Engineer: The target is a DRBM domain-containing protein from Amniota, possibly just one domain of it: MVAASPGKTPISLLQEYGTRLGRTPGYDLLKAEGQAHQPNFTFRVTLGDISCTGQGPSKKAAKHKAAEVALRLLRGGGAMLEPLEQRWGLGGH

The starting design is a 69-residue minibinder: SLEEMFEFNLRPLLIFKDIDEKLEDIIEEANEGQQQQRERLERIRRIVQRIIRILQRILQYLLRRLQQQ

Predicted complex (target, then binder):
């Protein structure tokens, strides 16, 4: 695992990864539901052809979860991402 | 090198994106009694967003140059 800089978040890591691919992540709030003391937010993140969602008790938590899911998909699934990871040293060490 | 210029511009992009996110949070938390402060923060945020767009253009240009090597 590449050590992140102190304070880096999944949102920041996804921005960095997307920028190296020539793209920028987009975030959309899909749902805000639940009672006021137990809210549940759902965010969608898009990056090129990838679309992932995440849920959490706050908008920031839901965004972070969506970004985490997208990072896992990008690191674990795509042959399209392998050449970029080799060139830039992104991904699993 | 082109790679060094790319990394030089990527770092501030990440910093300004973080600032933009924090400004969004502060603006959303501002109440109605703080309308002047909210408007000032929104003006600052527009400046931050312009800087982000400039950095993105530079990075896109540098990425194209790197792909041509």
């Amino acid at each position: 695992m590449v050590a992140a800089s102190p304070g880096k978040t999944p949102i920041s890591l996804l921005q960095e990864y997307g920028t190296r691919l020539g793209r920028t992540p987009g975030y959309d709030l899909l749902k805000a539901e639940g009672q006021a003391h137990q809210p549940n937010f759902t965010f969608r993140v898009t990056l090129g052809d990838i679309s992932c969602t995440g849920q959490g008790p706050s908008k920031k938590a839901a965004k972070h979860k969506a970004a985490e899911v997208a990072l896992r998909l990008l690191r674990g699934g795509g042959a399209m991402l392998e050449p970029l990871e080799q060139r830039w040293g992104l991904g699993g060490h | 090198s082109l790679e060094e210029m790319f990394e030089f511009n990527l770092r501030p992009l990440l910093i300004f994106k973080d600032i933009d996110e924090k400004l969004e949070d502060i603006i959303e938390e501002a109440n109605e009694g703080q309308q002047q402060q909210r408007e000032r923060l929104e003006r600052i945020r527009r400046i931050v967003q312009r800087i982000i767009r400039i950095l993105q253009r530079i990075l896109q240009y540098l990425l194209r140059r790197l792909q041509q090597q």

Where do they meet?

Analyst: The binder's first helix lies against a largely helical target surface that includes Gln15, Glu16, Thr19, Arg20 and Lys60. Its second helix reaches the target's Thr19 and Trp88. All structures and binding effects here are predictions from modelled interfaces, not measurements.

Engineer: With the start as the running best, what does L59N do in the second helix?

Analyst: It is predicted to impair binding severely. Leu59 rests against the target's Thr19, and with asparagine there is no reliable bound pose. A small polar amide probably covers threonine's methyl group less well than leucine does.

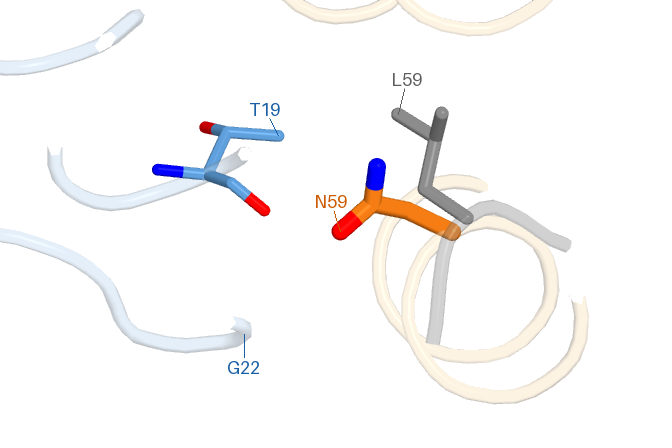
L59N beside target Thr19 and Gly22, with the old side chain in gray, the new one in orange and target residues in blue. These views use one predicted model apiece and draw its polar contacts as dashes; the text follows the consensus of the predictions, so the two can differ.

Engineer: And L10Q, in the first helix?

Analyst: That variant is expected to be a far weaker binder. Leu10 lies across the target's Glu16 and Thr19, whereas the glutamine version cannot be placed with confidence. Even polar residues offer nonpolar carbon surface, which leucine seems to exploit.

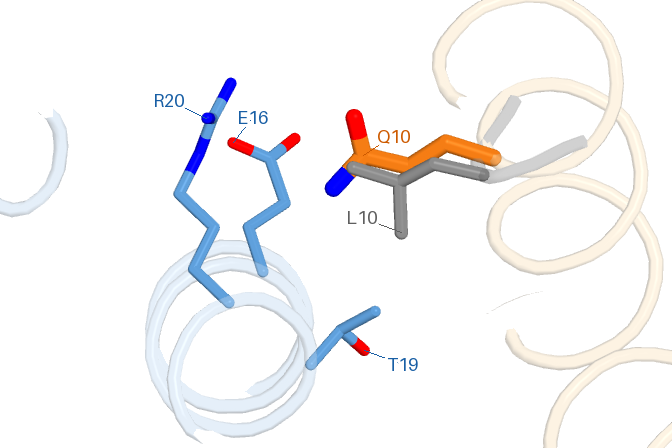
L10Q with target Glu16, Thr19 and Arg20.

Engineer: How does E7Q fare, one turn earlier?

Analyst: It is predicted to be very damaging. Glu7 forms a salt bridge with the target's Arg20, and the variant has no dependable pose. Glutamine keeps roughly the same shape without the charge, so the charge is probably what matters.

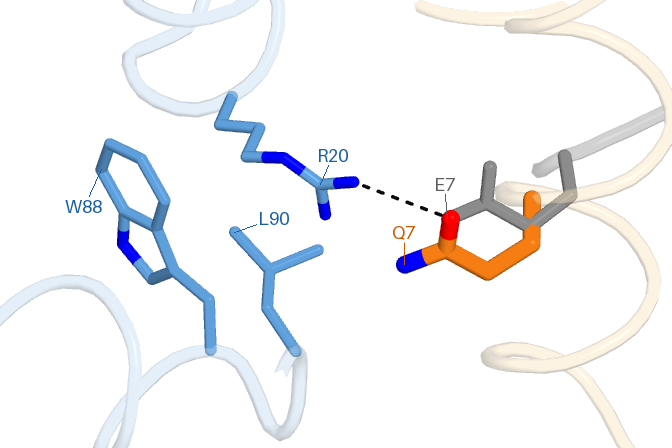
E7Q near target Arg20, Trp88 and Leu90.

Engineer: What about L14D, further along that helix?

Analyst: This replacement is predicted to destabilize the complex greatly. Leu14 sits against the target's Gln15 and Glu16. Aspartate's contacts are uncertain, but it would remove hydrophobic surface and bring a negative charge near Glu16.

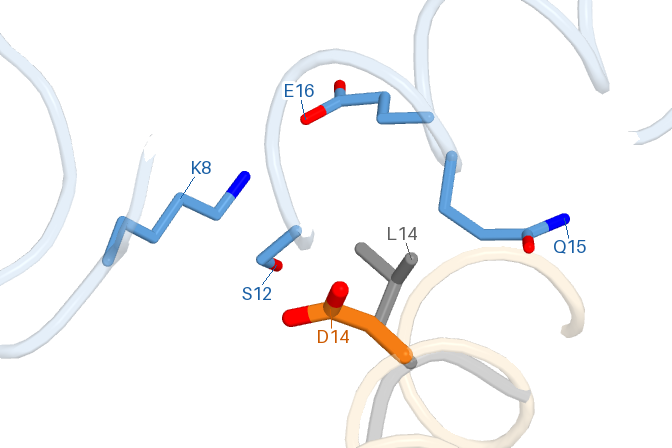
L14D laid onto the earlier pose, with target Lys8, Ser12, Gln15 and Glu16.

Engineer: What comes of pairing K17E+E24P in the first helix?

Analyst: A much weaker binder is expected. Lys17 leans on the target's Gln15 and Glu24 grazes its Lys63, but the variant finds no convincing pose. Proline may disrupt the helix, though its effect cannot be separated from the charge reversal.

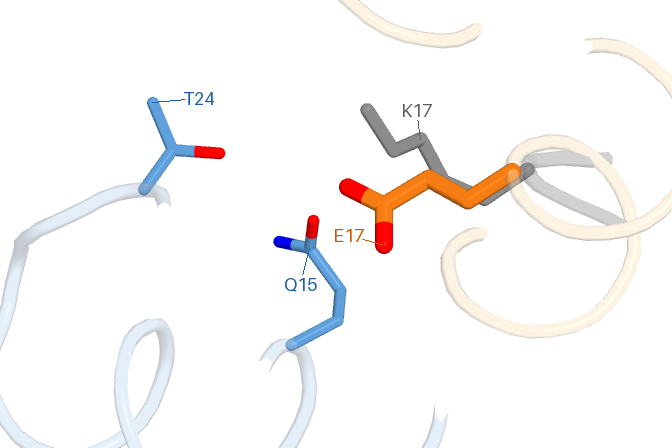
K17E laid onto the earlier pose, beside target Gln15 and Thr24.

Engineer: And E21V+L23I, on the same helix?

Analyst: Together they are predicted to be very harmful. Glu21 only brushes the target's Ile11, and Leu23 has no consistent partner on the target. The variant's placement is unreliable, and such sparse contacts do not explain why.

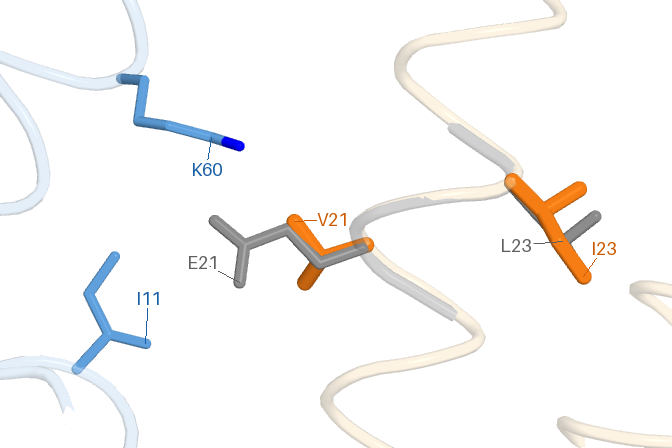
E21V+L23I laid onto the earlier pose, with target Ile11 and Lys60.

Engineer: What happens with F6N+L13T?

Analyst: The pair is predicted to impair binding sharply, leaving no trustworthy pose. In the first helix, Phe6 nestles against the target's Thr19, Arg20 and Trp88, while Leu13 skims its Gln15 and Thr19. Losing the ring is a plausible cause, but threonine, a poorer helix former than leucine, could contribute.

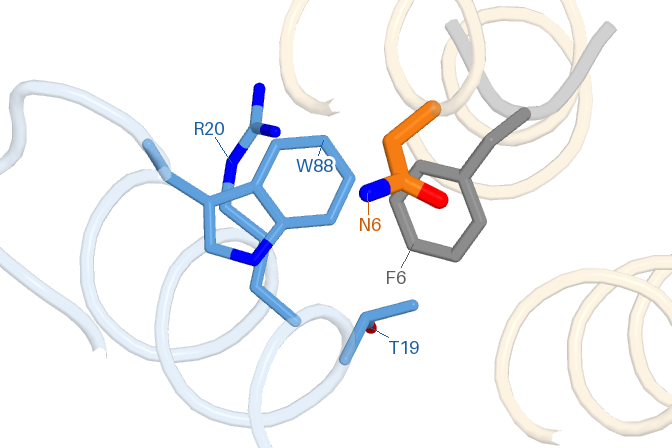
F6N laid onto the earlier pose, among target Thr19, Arg20 and Trp88.

Engineer: What does F6G do alone?

Analyst: It is predicted to be highly damaging, again without a credible pose. Glycine leaves no side chain to cover the target's Thr19, Arg20 and Trp88, and it also loosens helices. Both trials at this position fit a need for a large nonpolar group.

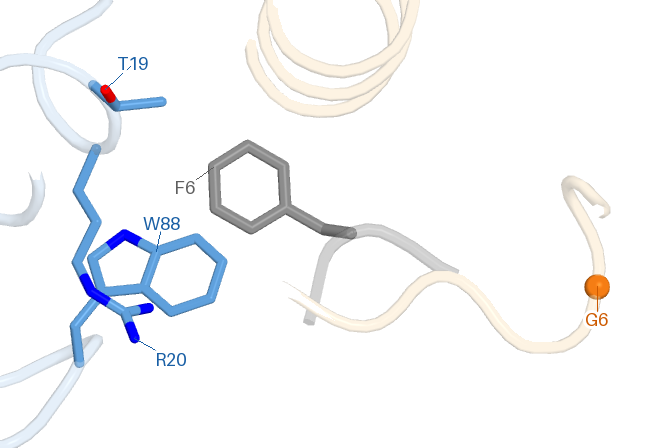
F6G laid onto the earlier pose, with target Thr19, Arg20 and Trp88.

Engineer: How about K17V+E21V?

Analyst: This is expected to be a far stronger binder, and it becomes the running best. Val17 keeps the contact with the target's Gln15, while Val21 settles against its Ile11 and Lys60, where glutamate only grazed Ile11. Elsewhere, binder Leu13 gains packing with target Gln15, binder Leu14 with target Ser12, and binder Asp18 hydrogen-bonds to target Thr9. The binder's Asp25 loses its salt bridge to Lys60.

Compact nonpolar side chains may let the helix seat more closely. Neither replacement earns the credit alone, and E21V fares very differently alongside L23I, so its context appears to matter.

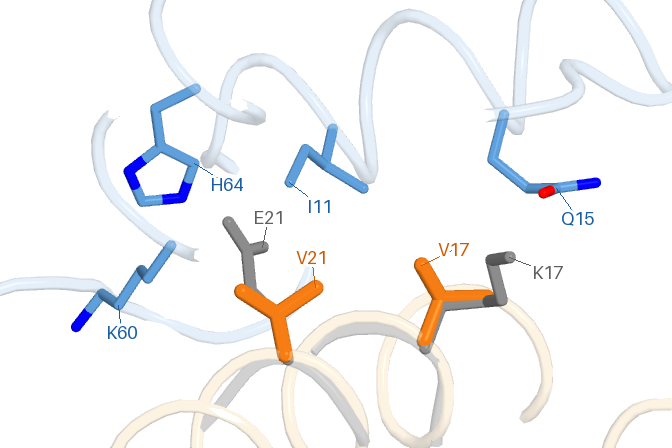
K17V+E21V with target Ile11, Gln15, Lys60 and His64, the old binder laid onto the new pose.

Engineer: With both valines carried forward, what does L66I do?

Analyst: It is predicted to be harmless but no advance, so the running best stands. Leu66, near the end of the second helix, now has only a glancing contact with the target's Trp88, and isoleucine makes no lasting one. That contact seems dispensable.

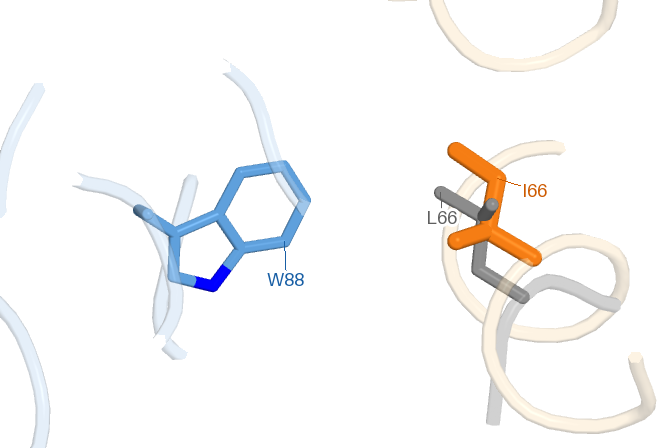
L66I and target Trp88.

Engineer: What about L10P+L59K, one in each helix?

Analyst: They are predicted to destabilize the complex severely. Both leucines cover the target's Thr19, with Leu10 also on its Glu16, and the variant has no clear pose. Proline could kink the first helix, while lysine puts a charge where nonpolar packing seems preferred.

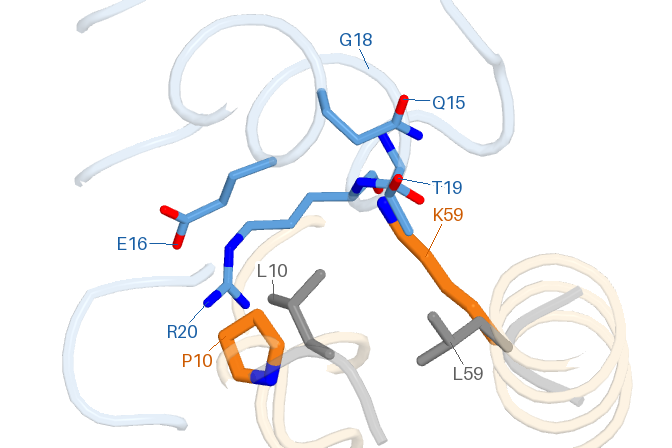
L10P+L59K laid onto the earlier pose, near target Gln15, Glu16, Thr19 and Arg20.

Engineer: And D18Y, midway along the first helix?

Analyst: It is predicted to be very harmful. Asp18 fits against the target's Thr9 and hydrogen-bonds to Thr9, Ser12 and the backbone of Gly7. The tyrosine variant cannot be reliably positioned. A bulky ring probably cannot reproduce the bonds that a short carboxylate makes where this loop meets a helix.

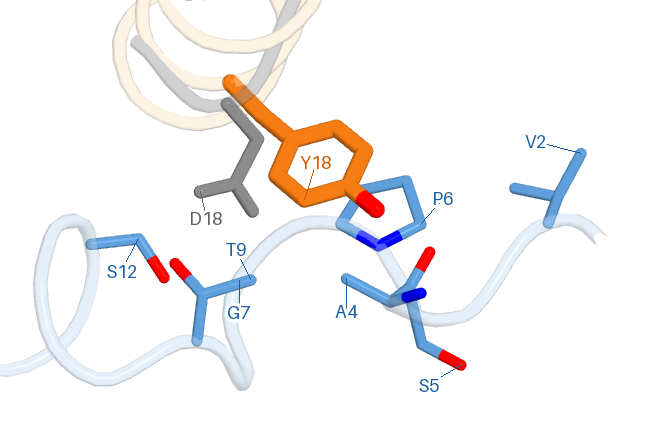
D18Y laid onto the earlier pose, with target Pro6, Gly7, Thr9 and Ser12.

Engineer: How does L14E compare with the running best?

Analyst: It is expected to be a much weaker binder, with no settled pose. Leu14 now spans the target's Ser12, Gln15 and Glu16. Glutamate is longer than aspartate yet also fares badly, suggesting that the trouble is an acid replacing a hydrophobic group beside Glu16.

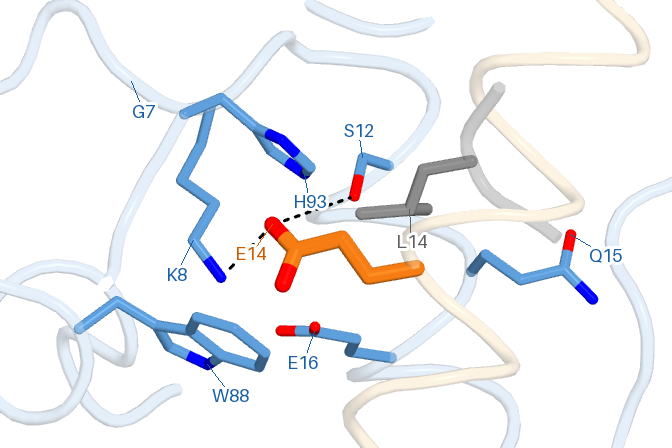
L14E with nearby target residues, including Ser12, Gln15 and Glu16.

Engineer: What is the outcome for E7Q+L13I?

Analyst: The combination is predicted to impair binding. Gln7 trades the salt bridge with the target's Arg20 for a hydrogen bond to its Glu16, while Ile13 still meets its Gln15. The pose shifts: binder Glu3 pairs with Arg20, and binder Gln56 touches and hydrogen-bonds to target Thr19. However, binder Leu14 leaves Glu16 and binder Asp18 loses its hold on target Thr9. The new contacts apparently do not repay the losses.

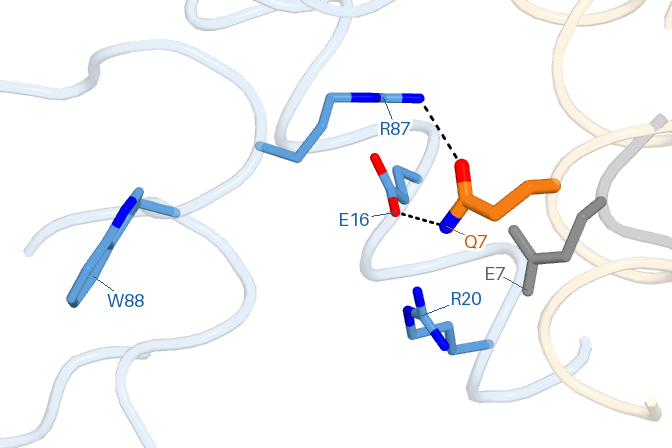
E7Q with target Glu16, Arg20, Arg87 and Trp88.

Engineer: What does E24D do, later in the first helix?

Analyst: It is predicted to destabilize the complex. In the running best, Glu24 lies against the target's Lys59 and forms a salt bridge with its Lys63. Aspartate keeps the bridge but loses the packing, so glutamate's extra methylene appears useful.

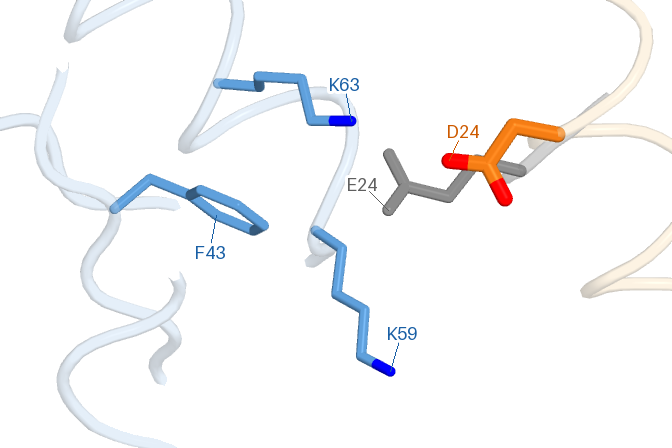
E24D near target Phe43, Lys59 and Lys63.

Engineer: And K22E, close by?

Analyst: That replacement is predicted to improve binding, and it joins the running best. Lys22 scarcely reaches the target's Lys60, whereas Glu22 rests against it and forms a salt bridge. Turning a like charge into an opposite one is the likely benefit.

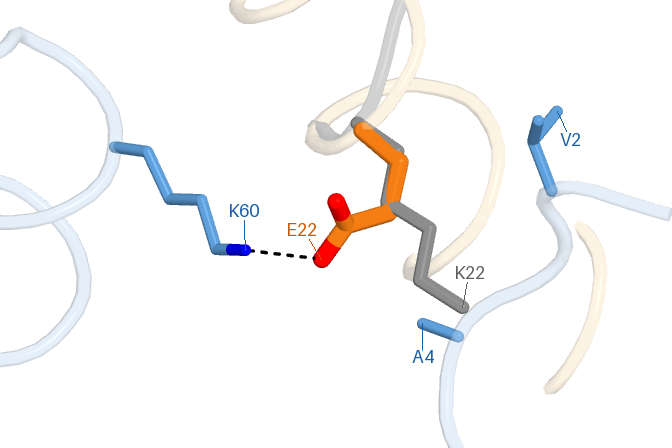
K22E with target Val2, Ala4 and Lys60.

Engineer: On that background, how does E7Q+L59F fare?

Analyst: It is predicted to be strongly damaging. The salt bridge to the target's Arg20 becomes a hydrogen bond from Gln7, and Phe59 contacts the target's Thr19 as leucine does. Loss of the charge fits the other E7Q trials, although the larger ring may add a cost.

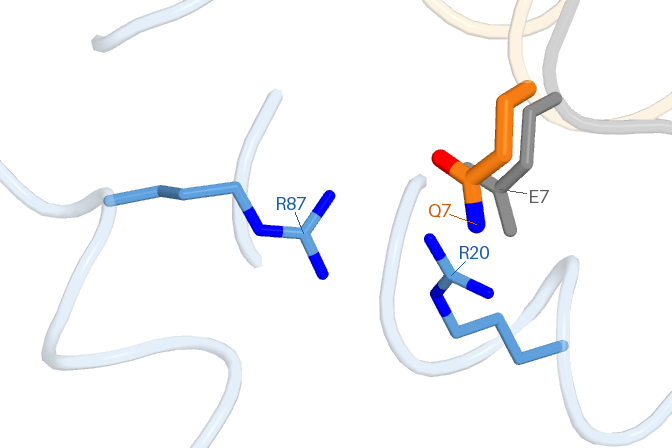
E7Q beside target Arg20 and Arg87.

Engineer: What about L10F+L14F?

Analyst: A far weaker binder is expected. On the target, Phe10 keeps Glu16 and Thr19 and adds Arg20, while Phe14 keeps Ser12 and Glu16 but loses Gln15. The binder moves, bringing Val17 onto target Ile11 and letting Gln56 hydrogen-bond to target Gln15 and Thr19. Meanwhile, binder Glu7 loses its bridge to Arg20, and binder Asp18 loses its bond to the target's Gly7 backbone and its packing with Thr9. The added bulk may push those polar anchors out of place.

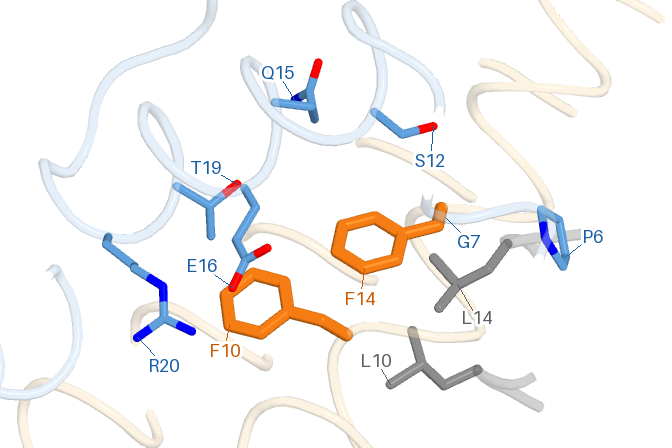
L10F+L14F among target Ser12, Gln15, Glu16, Thr19 and Arg20.

Engineer: And I44R+Q56N, in the second helix?

Analyst: They are predicted to be tolerated, with little change, and are not carried forward. Neither isoleucine nor arginine at position 44 steadily engages the target. Gln56 hydrogen-bonds to the target's Thr24, while the shorter asparagine merely skims Gln15, Thr19 and Thr24, suggesting that the bond contributes little.

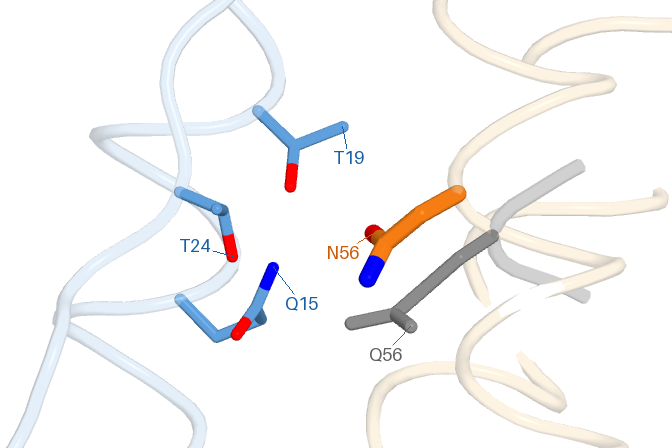
Q56N with target Gln15, Thr19 and Thr24.

Engineer: Which design comes out best overall?

Analyst: The one carrying K17V+E21V+K22E, which has a confidently modelled interface and is expected to be a far stronger binder than the start: SLEEMFEFNLRPLLIFVDIDVELEDIIEEANEGQQQQRERLERIRRIVQRIIRILQRILQYLLRRLQQQ

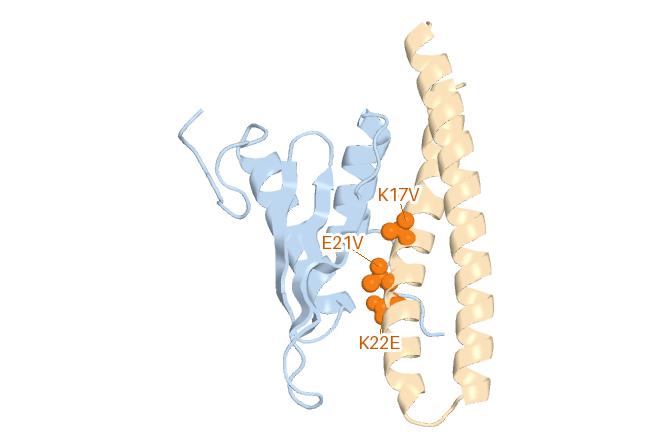
The whole final complex, with the target in pale blue, the binder in pale orange and the side chains that differ from the start as orange spheres.

Engineer: So what does this target want from a binder?

Analyst: The predictions favor a first helix with nonpolar side chains of fitting size: Phe6 against the target's Thr19 and Arg20, and Leu10 and Leu14 along its surface from Ser12 to Thr19, supported by Leu59 from the second helix. Valines at 17 and 21 are favored as a pair, facing the target's Gln15, Ile11 and Lys60.

They also favor well-placed acids on the binder: Glu7 for the target's Arg20, Asp18 for its Gly7, Thr9 and Ser12, Glu22 for its Lys60, and Glu24, long enough to reach both Lys59 and Lys63.

They argue against neutralizing Glu7, shortening Glu24, stripping the ring from Phe6, putting tyrosine at 18, placing acids at 14 or polar groups at 10 and 59, and enlarging 10 and 14 together. Proline in the first helix looks risky, though it appears only in paired replacements. Binder positions 44, 56 and 66 seem more forgiving.